Biochemist: The target is a flavodoxin-like domain-containing protein from Bacillota, possibly just one domain of it: MKKILCLYYSRTGTTRAAMEKIAALLDAELTEVTDGKSRKGIAAFFASGLDAMKKSPETLLPVETAQPLEDYEHVILGTPVWAGRCSSIMRTFLMENGARLERVSYVITHMGDNPYEQVFRQMDGYLPAPHVHGLSLQPKSDDYHQKIYDFARLFGIVTA

The starting design is a 69-residue minibinder: MITREEAKEILKEAAKEGVFVGDGSNDPEDYYDFLEDIEDFFEEEEDYEPTEADERFLRSLERLLEERR

Co-folded model of the target and the binder:
């Protein structure tokens, strides 16, 4: 059984790519949370922003993990930033499951210069304890790969 | 066909005018964060070209903006 679970939502693949790299470095289990809806295009983008601002719940597809969520030593949650918040999919996951997660770290992805650290505090509101580590990633930044390695190092890199 | 630049400007104007004010999204911080999301969408989707469906949606936003005048 893997000790670490990496669980993420990704609209375009940006968050997925980051989480794949982190999971590989940590020999972690990697699992997607989704509601199965396509969010390509401008109308879907606009609707996603409105949903995040309104804190609208989503109906998630079943989340499949190799063991119960509470049995992982650490859960790393990955999400894009939508309107200064995590995705509505991740918010719904946290609403439904956050109380079961005792040690959590975050990865958020975005394109801008804002570090969006308020997103970490917002997500903490769903947990019994504050997050352990947070990573704010911009996929086009020069330090993207270094930030991923530095973050993974906090957990003890198990693969070379 | 609507261009990427025209689409971006319509979305920014809708965000600034609070086109969704009546839906409970009245926090000023939400508008600024959404403006950043609009820039991020077009930076991330650099190859995405607006479709006819996108244009229909954006023209409906323009009409809403005009009705608020």
């Amino acid at each position: 059984m893997k000790k670490i679970l990496c669980l993420y939502y990704s609209r375009t693949g940006t968050t997925r790519a980051a989480m794949e790299k982190i999971a590989a470095l940590l020999d972690a289990e990697l699992t997607e949370v989704t509601d199965g809806k396509s969010r390509k295009g401008i109308a879907a983008f606009f609707a996603s922003g409105l949903d995040a601002m309104k804190k609208s719940p989503e109906t998630l597809l079943p989340v499949e993990t190799a063991q119960p969520l509470e049995d992982y030593e650490h859960v790393i949650l990955g999400t894009p930033v939508w309107a200064g918040r995590c995705s509505s999919i991740m918010r719904t996951f946290l609403m439904e499951n956050g109380a079961r997660l005792e040690r959590v770290s975050y990865v958020i992805t975005h394109m801008g210069d804002n570090p969006y650290e308020q997103v970490f505090r917002q997500m903490d509101g769903y947990l019994p304890a504050p997050h352990v580590h947070g990573l704010s990633l911009q996929p086009k930044s020069d330090d993207y790969h270094q930030k991923i390695y530095d973050f993974a190092r906090l957990f003890g890199i198990v693969t070379a | 066909m609507i261009t990427r630049e025209e689409a971006k400007e319509i979305l920014k104007e809708a965000a600034k005018e609070g086109v969704f004010v009546g839906d409970g999204s009245n926090d000023p911080e939400d508008y600024y964060d959404f403006l950043e999301d609009i820039e991020d969408f077009f930076e991330e989707e650099e190859d995405y070209e607006p479709t006819e469906a996108d244009e229909r949606f954006l023209r409906s936003l323009e009409r809403l903006l005009e009705e608020r005048r």

Where do they meet?

Structural biologist: Every structure and outcome here is computed, not measured. The binder's second helix lies across a greasy patch formed by the target's Ile42, Phe45, Phe46, Leu50 and Met53, with the other two helices alongside. It also reaches target loops carrying Ala83, Gly84, Arg85 and Met111.

Biochemist: How would you describe the impact on binding of four substitutions in the binder: alanine 7 to valine, glutamate 36 to asparagine, isoleucine 38 to alanine and phenylalanine 41 to leucine?

Structural biologist: Negative, the prediction says, with no reliable pose. Ile38 and Phe41 both rest on the target's Phe45, so shrinking them may leave a hollow. Glu36's hydrogen bond to target Tyr116 is also at stake, and the causes can't be separated. The starting sequence remains the working design.

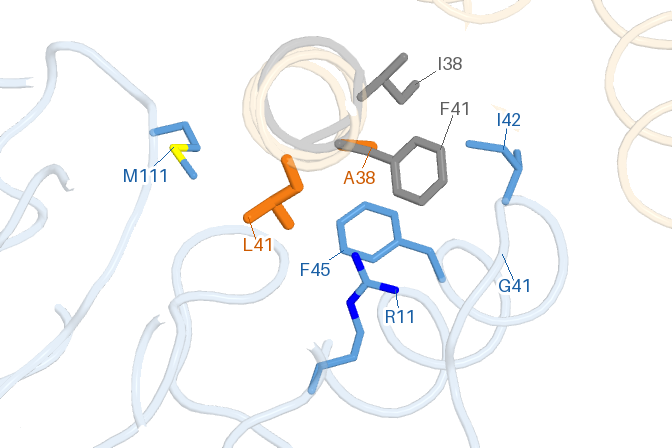
Phenylalanine 41 to leucine and isoleucine 38 to alanine near target Ile42 and Phe45, with old side chains gray, new ones orange and target residues blue. Throughout, dashed lines are the polar contacts of just the one model drawn; a bond that most other predictions lack is treated as absent in the text.

Biochemist: Does aspartate 33 to tyrosine weaken or strengthen binding?

Structural biologist: It strengthens predicted binding and joins the working design. Both residues lie against the target's Ala83 and Gly84. A flat ring plausibly covers those small residues better than a carboxylate, which is costly to shield from water.

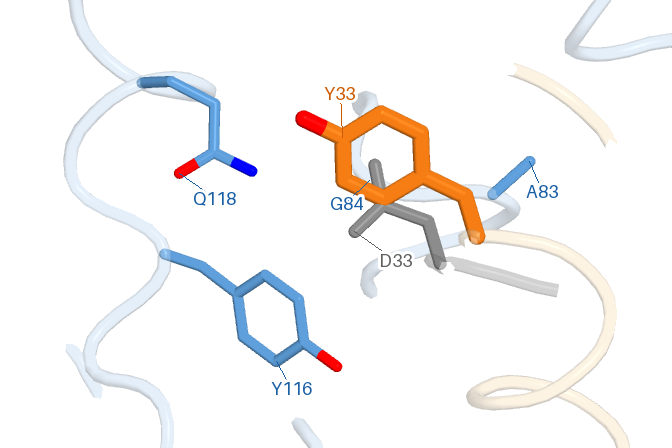
Aspartate 33 to tyrosine beside target Ala83, Gly84, Tyr116 and Gln118.

Biochemist: Would glycine 24 to alanine make a stronger or a weaker candidate?

Structural biologist: Stronger, by the prediction, so it is kept. This loop glycine has no lasting contact, whereas alanine touches the target's Met53 and Lys54. The methyl group adds nonpolar surface and may also steady the loop.

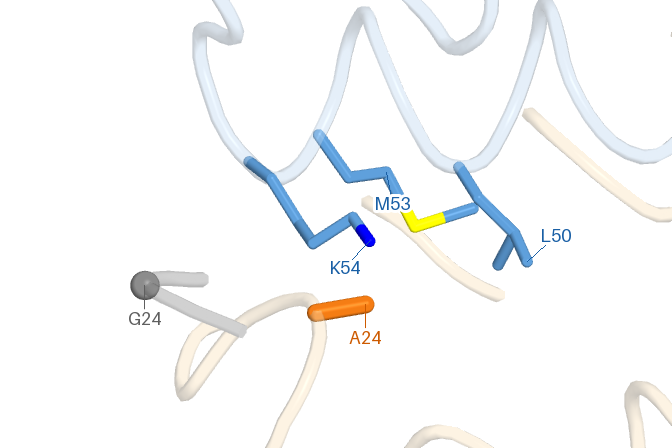
Glycine 24 to alanine near target Met53 and Lys54, with the old binder overlaid on the new pose.

Biochemist: What is the impact of aspartate 40 to asparagine?

Structural biologist: Negligible, as computed, and it isn't adopted. Either side chain in this second-helix position leans on the target's Met111, so the charge seems to matter little.

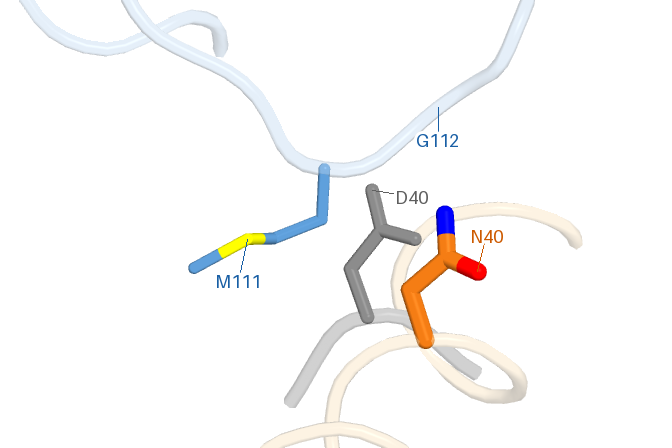
Aspartate 40 to asparagine beside target Met111 and Gly112.

Biochemist: Does tyrosine 48 to glutamate weaken or strengthen binding?

Structural biologist: It weakens predicted binding greatly, leaving no trustworthy pose. Tyr48, in the loop after the second helix, covers the target's Gly41 and Ile42. Glutamate is probably a poor replacement for that ring in this design, so tyrosine stays.

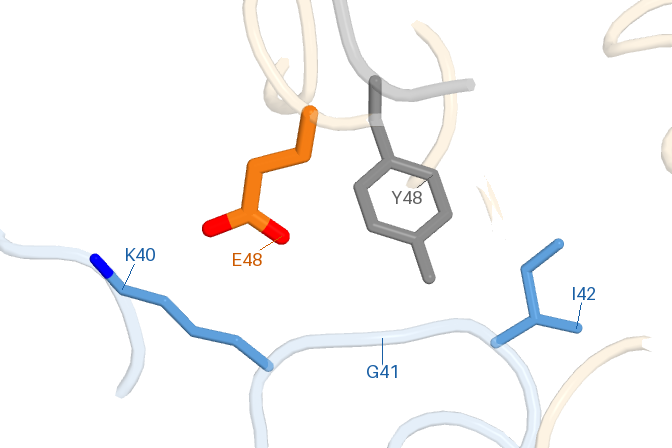
Tyrosine 48 to glutamate near target Gly41 and Ile42.

Biochemist: Is the glutamate 45 to phenylalanine variant a stronger or a weaker candidate?

Structural biologist: Weaker, in the model, and it is set aside. The binder's loop gives up a salt bridge to target Arg11 for a contact with target Thr12, and the binder's Phe41 loses touch with Arg11 too. Here the ring apparently doesn't repay those losses.

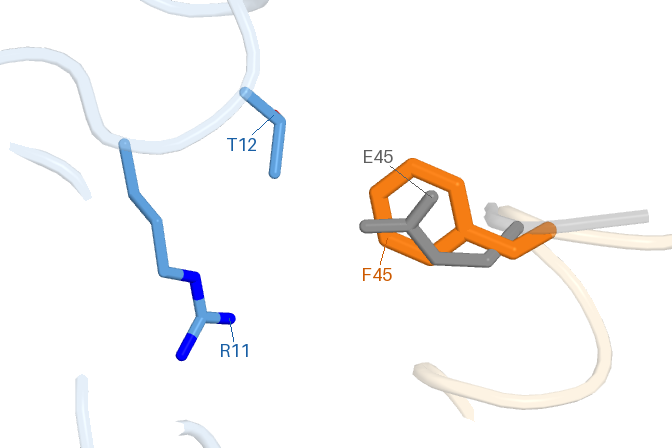
Glutamate 45 to phenylalanine near target Arg11 and Thr12.

Biochemist: How would you describe leucine 11 to glycine, phenylalanine 20 to methionine, tyrosine 31 to phenylalanine and phenylalanine 42 to leucine together?

Structural biologist: Strongly negative in the prediction, with no dependable pose, so none is kept. The binder's Leu11 sits on target Ile42, Phe45 and Phe46, and its Phe20 on target Leu50 and Met53. The other two hardly engage. Glycine removes a whole side chain and tends to loosen helices, making it a suspect, though an unproven one.

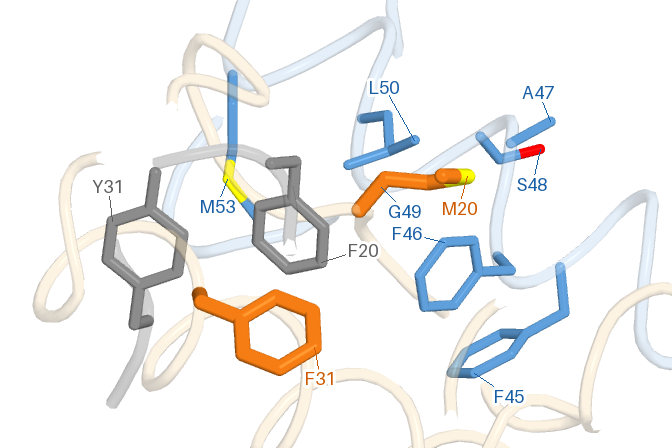
Phenylalanine 20 to methionine and tyrosine 31 to phenylalanine near target Phe46, Leu50 and Met53, overlaid on the earlier pose.

Biochemist: Do alanine 15 to isoleucine, aspartate 40 to asparagine, glutamate 45 to phenylalanine and glutamate 46 to proline weaken or strengthen binding?

Structural biologist: They strengthen it, computationally, and all four enter the working design. In the first helix, Ile15 reaches the target's Phe46, which alanine does not, and the binder's Val21 settles there too. Asn40 still meets target Met111, and the new phenylalanine meets target Thr12, while the salt bridges from positions 45 and 46 to target Arg11 and Lys140 go. The added nonpolar packing may outweigh them, but no single substitution can claim the gain.

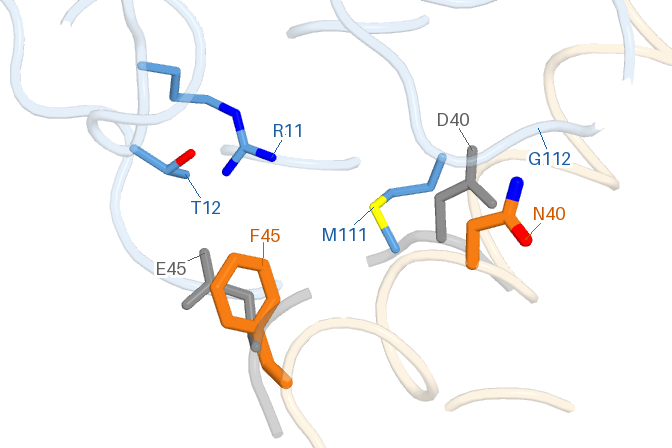
Aspartate 40 to asparagine and glutamate 45 to phenylalanine near target Arg11, Thr12 and Met111.

Biochemist: Would phenylalanine 41 to tyrosine be stronger or weaker?

Structural biologist: Neither; it is predicted to be about equivalent, and phenylalanine stays. Both rings lie against the target's Ile42 and Phe45, and the hydroxyl finds no partner here.

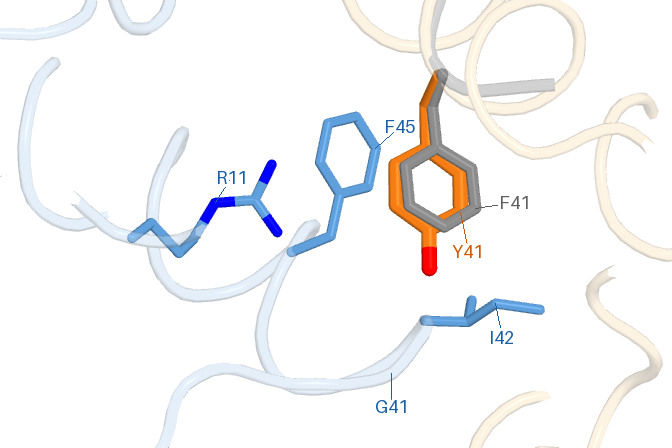
Phenylalanine 41 to tyrosine beside target Gly41, Ile42 and Phe45.

Biochemist: What is the impact of tyrosine 48 to glutamate in this working design?

Structural biologist: Sharply negative, as modelled, so it is dropped. Glutamate hydrogen-bonds to the backbone of target Gly41, but the ring's packing on Gly41 and Ile42 is gone, and the binder's Leu11 also leaves Ile42. The polar contact seemingly can't make up for that here.

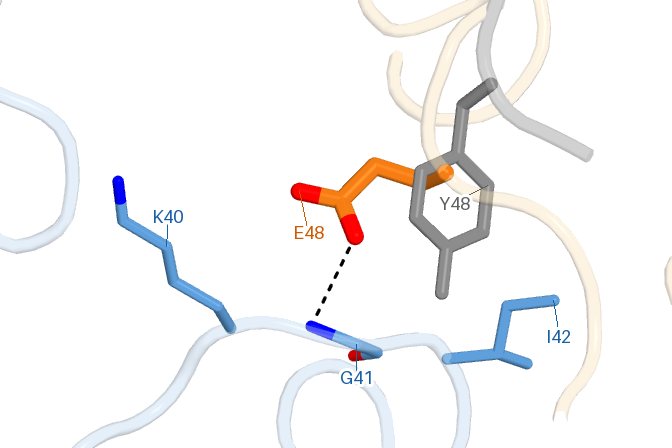
Tyrosine 48 to glutamate beside target Lys40, Gly41 and Ile42.

Biochemist: Do leucine 11 to valine, isoleucine 15 to tryptophan, tyrosine 33 to leucine and glutamate 36 to leucine weaken or strengthen binding?

Structural biologist: They weaken predicted binding severely, no convincing pose emerges, and the working design stands. Tyr33 by now spans the target's Ala83, Gly84, Tyr116 and Gln118 and hydrogen-bonds to its Asn114, a bond leucine cannot make. Valine and tryptophan could also spoil the fit around target Phe46. Glu36 only grazes the target.

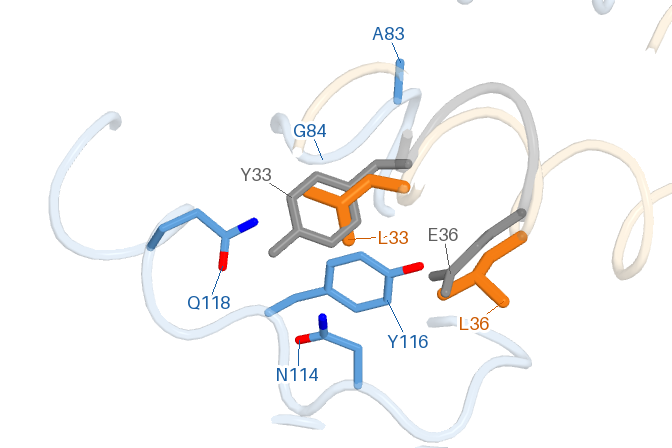
Tyrosine 33 to leucine and glutamate 36 to leucine near target Asn114, Tyr116 and Gln118.

Biochemist: Is a variant with leucine 11 to tyrosine, tyrosine 33 to phenylalanine, phenylalanine 34 to aspartate and aspartate 54 to glutamate stronger or weaker?

Structural biologist: Far weaker by prediction, without a credible pose, and it is discarded. Phe34 nestles among the target's Phe46, Gly49, Leu50, Met53 and Ala83, where a charge should be costly. But the design also enlarges Leu11, removes Tyr33's hydroxyl and lengthens Asp54, which bonds to the backbone of target Ile42, so the blame may be shared.

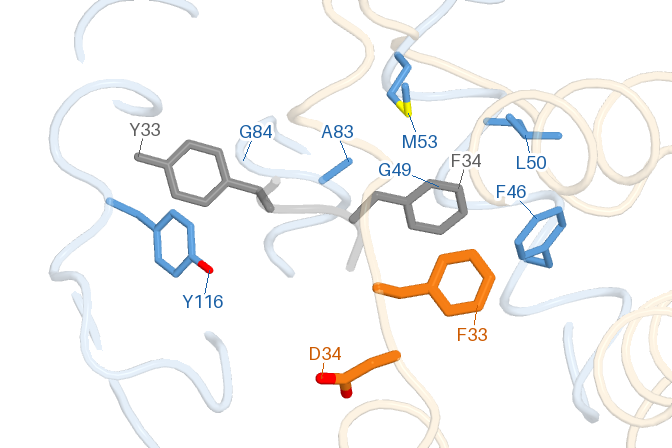
Tyrosine 33 to phenylalanine and phenylalanine 34 to aspartate near target Phe46, Met53 and Ala83, overlaid on the earlier pose.

Biochemist: How would you describe isoleucine 15 to lysine, aspartate 30 to methionine, tyrosine 33 to phenylalanine and asparagine 40 to glutamate?

Structural biologist: Heavily negative, as computed, with the pose uncertain, so nothing carries forward. Lysine brings charge toward the target's Phe46, methionine cannot form Asp30's salt bridge to target Arg85, and phenylalanine cannot hydrogen-bond to target Asn114. Any of these, or glutamate beside target Met111, could contribute.

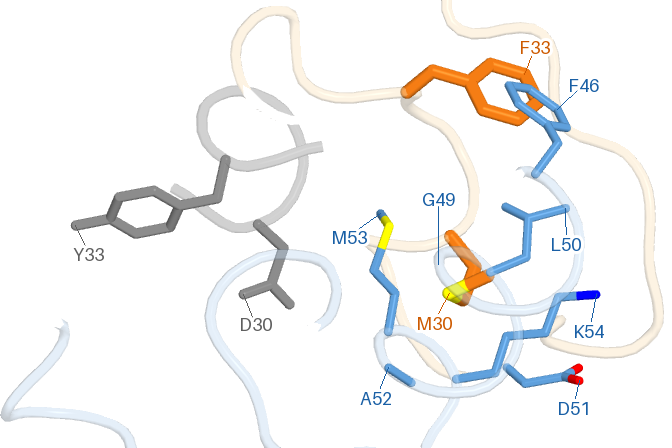
Tyrosine 33 to phenylalanine and aspartate 30 to methionine, with target Leu50, Met53 and Lys54, overlaid on the earlier pose.

Biochemist: Does tyrosine 33 to glutamate alone weaken or strengthen binding?

Structural biologist: It weakens predicted binding a great deal, and the model can't place the binder with confidence. This isolates position 33: the broad ring reaching from target Ala83 to Tyr116 appears to supply something a flexible acid cannot. Tyrosine stays.

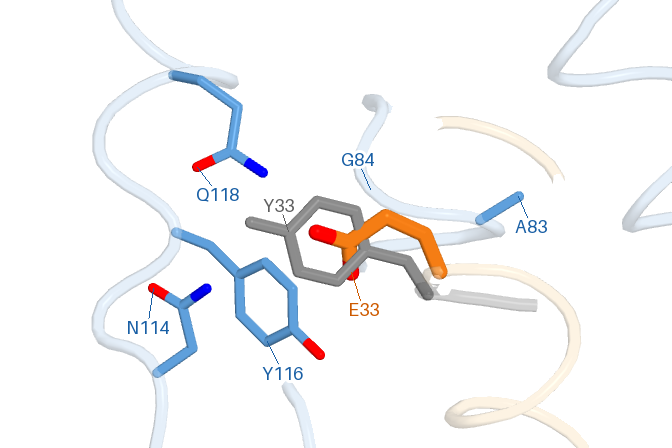
Tyrosine 33 to glutamate near target Ala83, Gly84, Asn114 and Tyr116.

Biochemist: Would leucine 11 to isoleucine, phenylalanine 34 to leucine, aspartate 37 to methionine and glutamate 44 to isoleucine give a stronger or a weaker candidate?

Structural biologist: Much weaker, the model suggests, with no settled pose, and it is not kept. Methionine cannot reproduce Asp37's hydrogen bond to the backbone of target Ala83, and leucine may underfill Phe34's niche. The isoleucines alter contacts with target Phe46 and Met111, and their branching suits helices less well. Which matters most is unresolved.

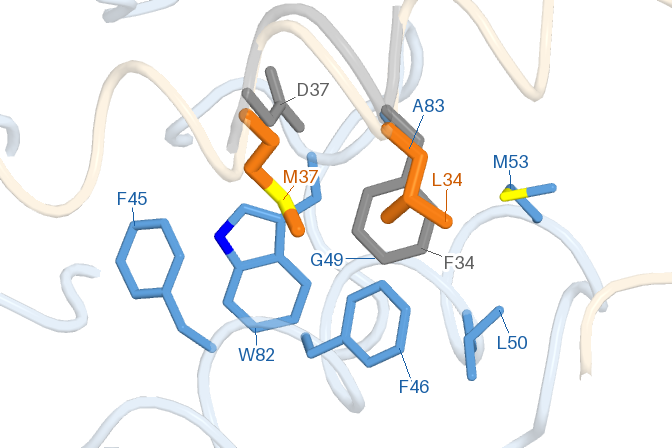
Phenylalanine 34 to leucine and aspartate 37 to methionine near target Phe45, Phe46 and Ala83.

Biochemist: What is the impact of glutamate 44 to arginine?

Structural biologist: Negative, in the prediction, so glutamate stays. Both touch the target's Met111 from the end of the second helix, and the contacts explain little. A positive charge may be unwelcome near target Lys140.

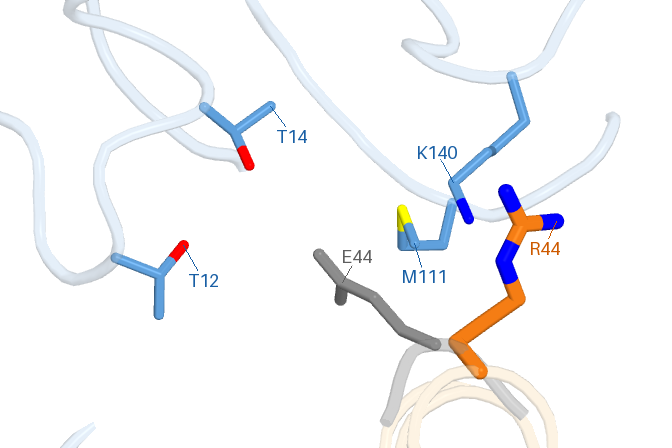
Glutamate 44 to arginine near target Met111 and Lys140.

Biochemist: Do valine 21 to serine, isoleucine 38 to valine, phenylalanine 41 to tyrosine and tyrosine 48 to glutamate weaken or strengthen binding?

Structural biologist: They strengthen predicted binding, and this becomes the working design. Ser21 gives up contact with target Phe46 and Leu50, Val38 keeps target Phe45 and Phe46, and Glu48 only brushes the target. Tyr41 now hydrogen-bonds to the backbone of target Gly41, while the binder's Asp54 shifts its bond from target Ile42 to Ala43. Alone, Tyr41 is neutral and Glu48 very damaging in the predictions, so the substitutions seem to depend on one another. Perhaps losing the ring at 48 lets Tyr41 reach that backbone, but no variant isolates the pair.

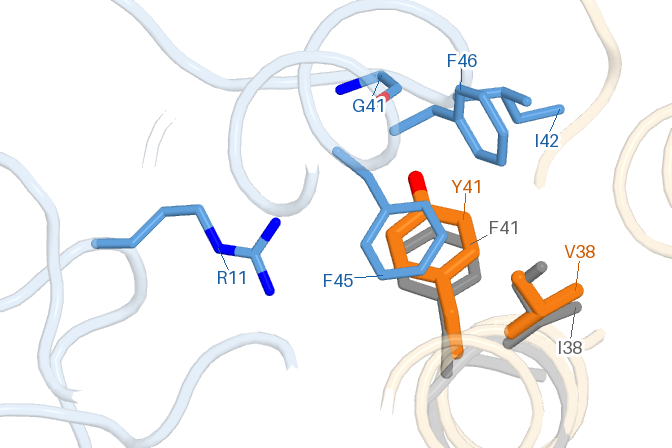
Phenylalanine 41 to tyrosine and isoleucine 38 to valine beside target Gly41, Ile42, Phe45 and Phe46.

Biochemist: Is aspartate 30 to asparagine stronger or weaker?

Structural biologist: Weaker, as predicted, so aspartate stays. Asparagine still touches the target's Met53 and Arg85 but forms no salt bridge. With the shape nearly unchanged, the missing charge is the likely cause.

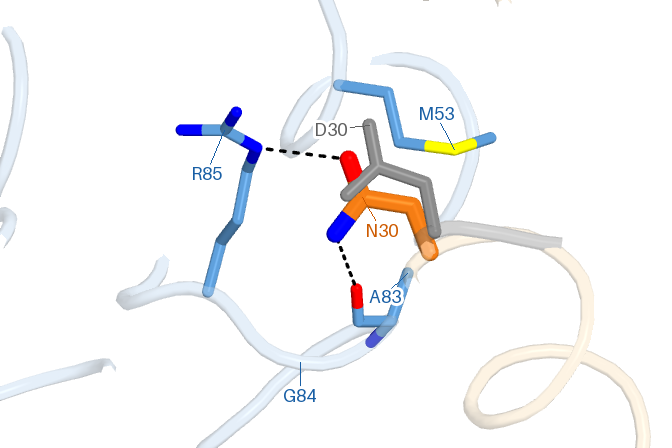
Aspartate 30 to asparagine beside target Met53 and Arg85.

Biochemist: Which design is best overall?

Structural biologist: The one that brings in Ser21, Val38, Tyr41 and Glu48, on top of Ile15, Ala24, Tyr33, Asn40, Phe45 and Pro46. It is predicted to bind far better than the start, with a confidently modelled interface: MITREEAKEILKEAIKEGVFSGDASNDPEDYYYFLEDVENYFEEFPDEEPTEADERFLRSLERLLEERR

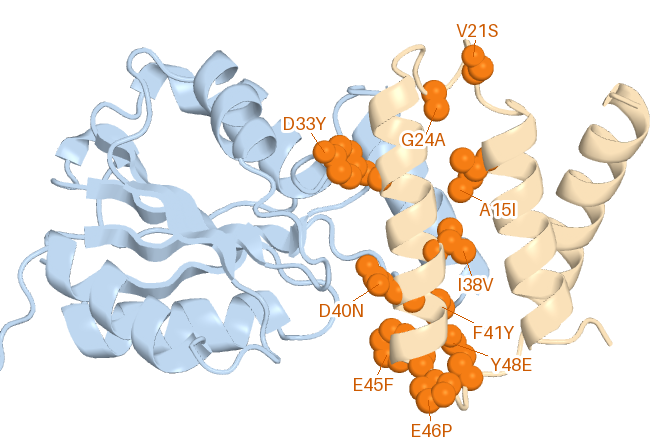
The final complex, with the target pale blue, the binder pale orange and side chains that differ from the start as orange spheres.

Biochemist: So what does this target want from a binder?

Structural biologist: The predictions favor nonpolar cover for the target's helical patch, from Ile42 to Met53. The binder supplies it with Leu11, Ile15, Phe20, Phe34, Val38, a ring at 41 and Phe57, though most of these are never varied alone. The clearest single preferences are tyrosine at 33 over target Ala83 and Gly84, alanine over glycine at 24, and aspartate at 30 facing target Arg85. Glutamate suits 44, where it finally pairs with target Lys140, and Asp37 and Asp54 hold the target's backbone.

The predictions argue against an acid at 33, arginine at 44 and neutralizing 30, and less directly against putting charge or much smaller side chains on the greasy patch. Positions 45 and 48 depend on context: phenylalanine at 45 and glutamate at 48 are disfavored alone and succeed only alongside other substitutions.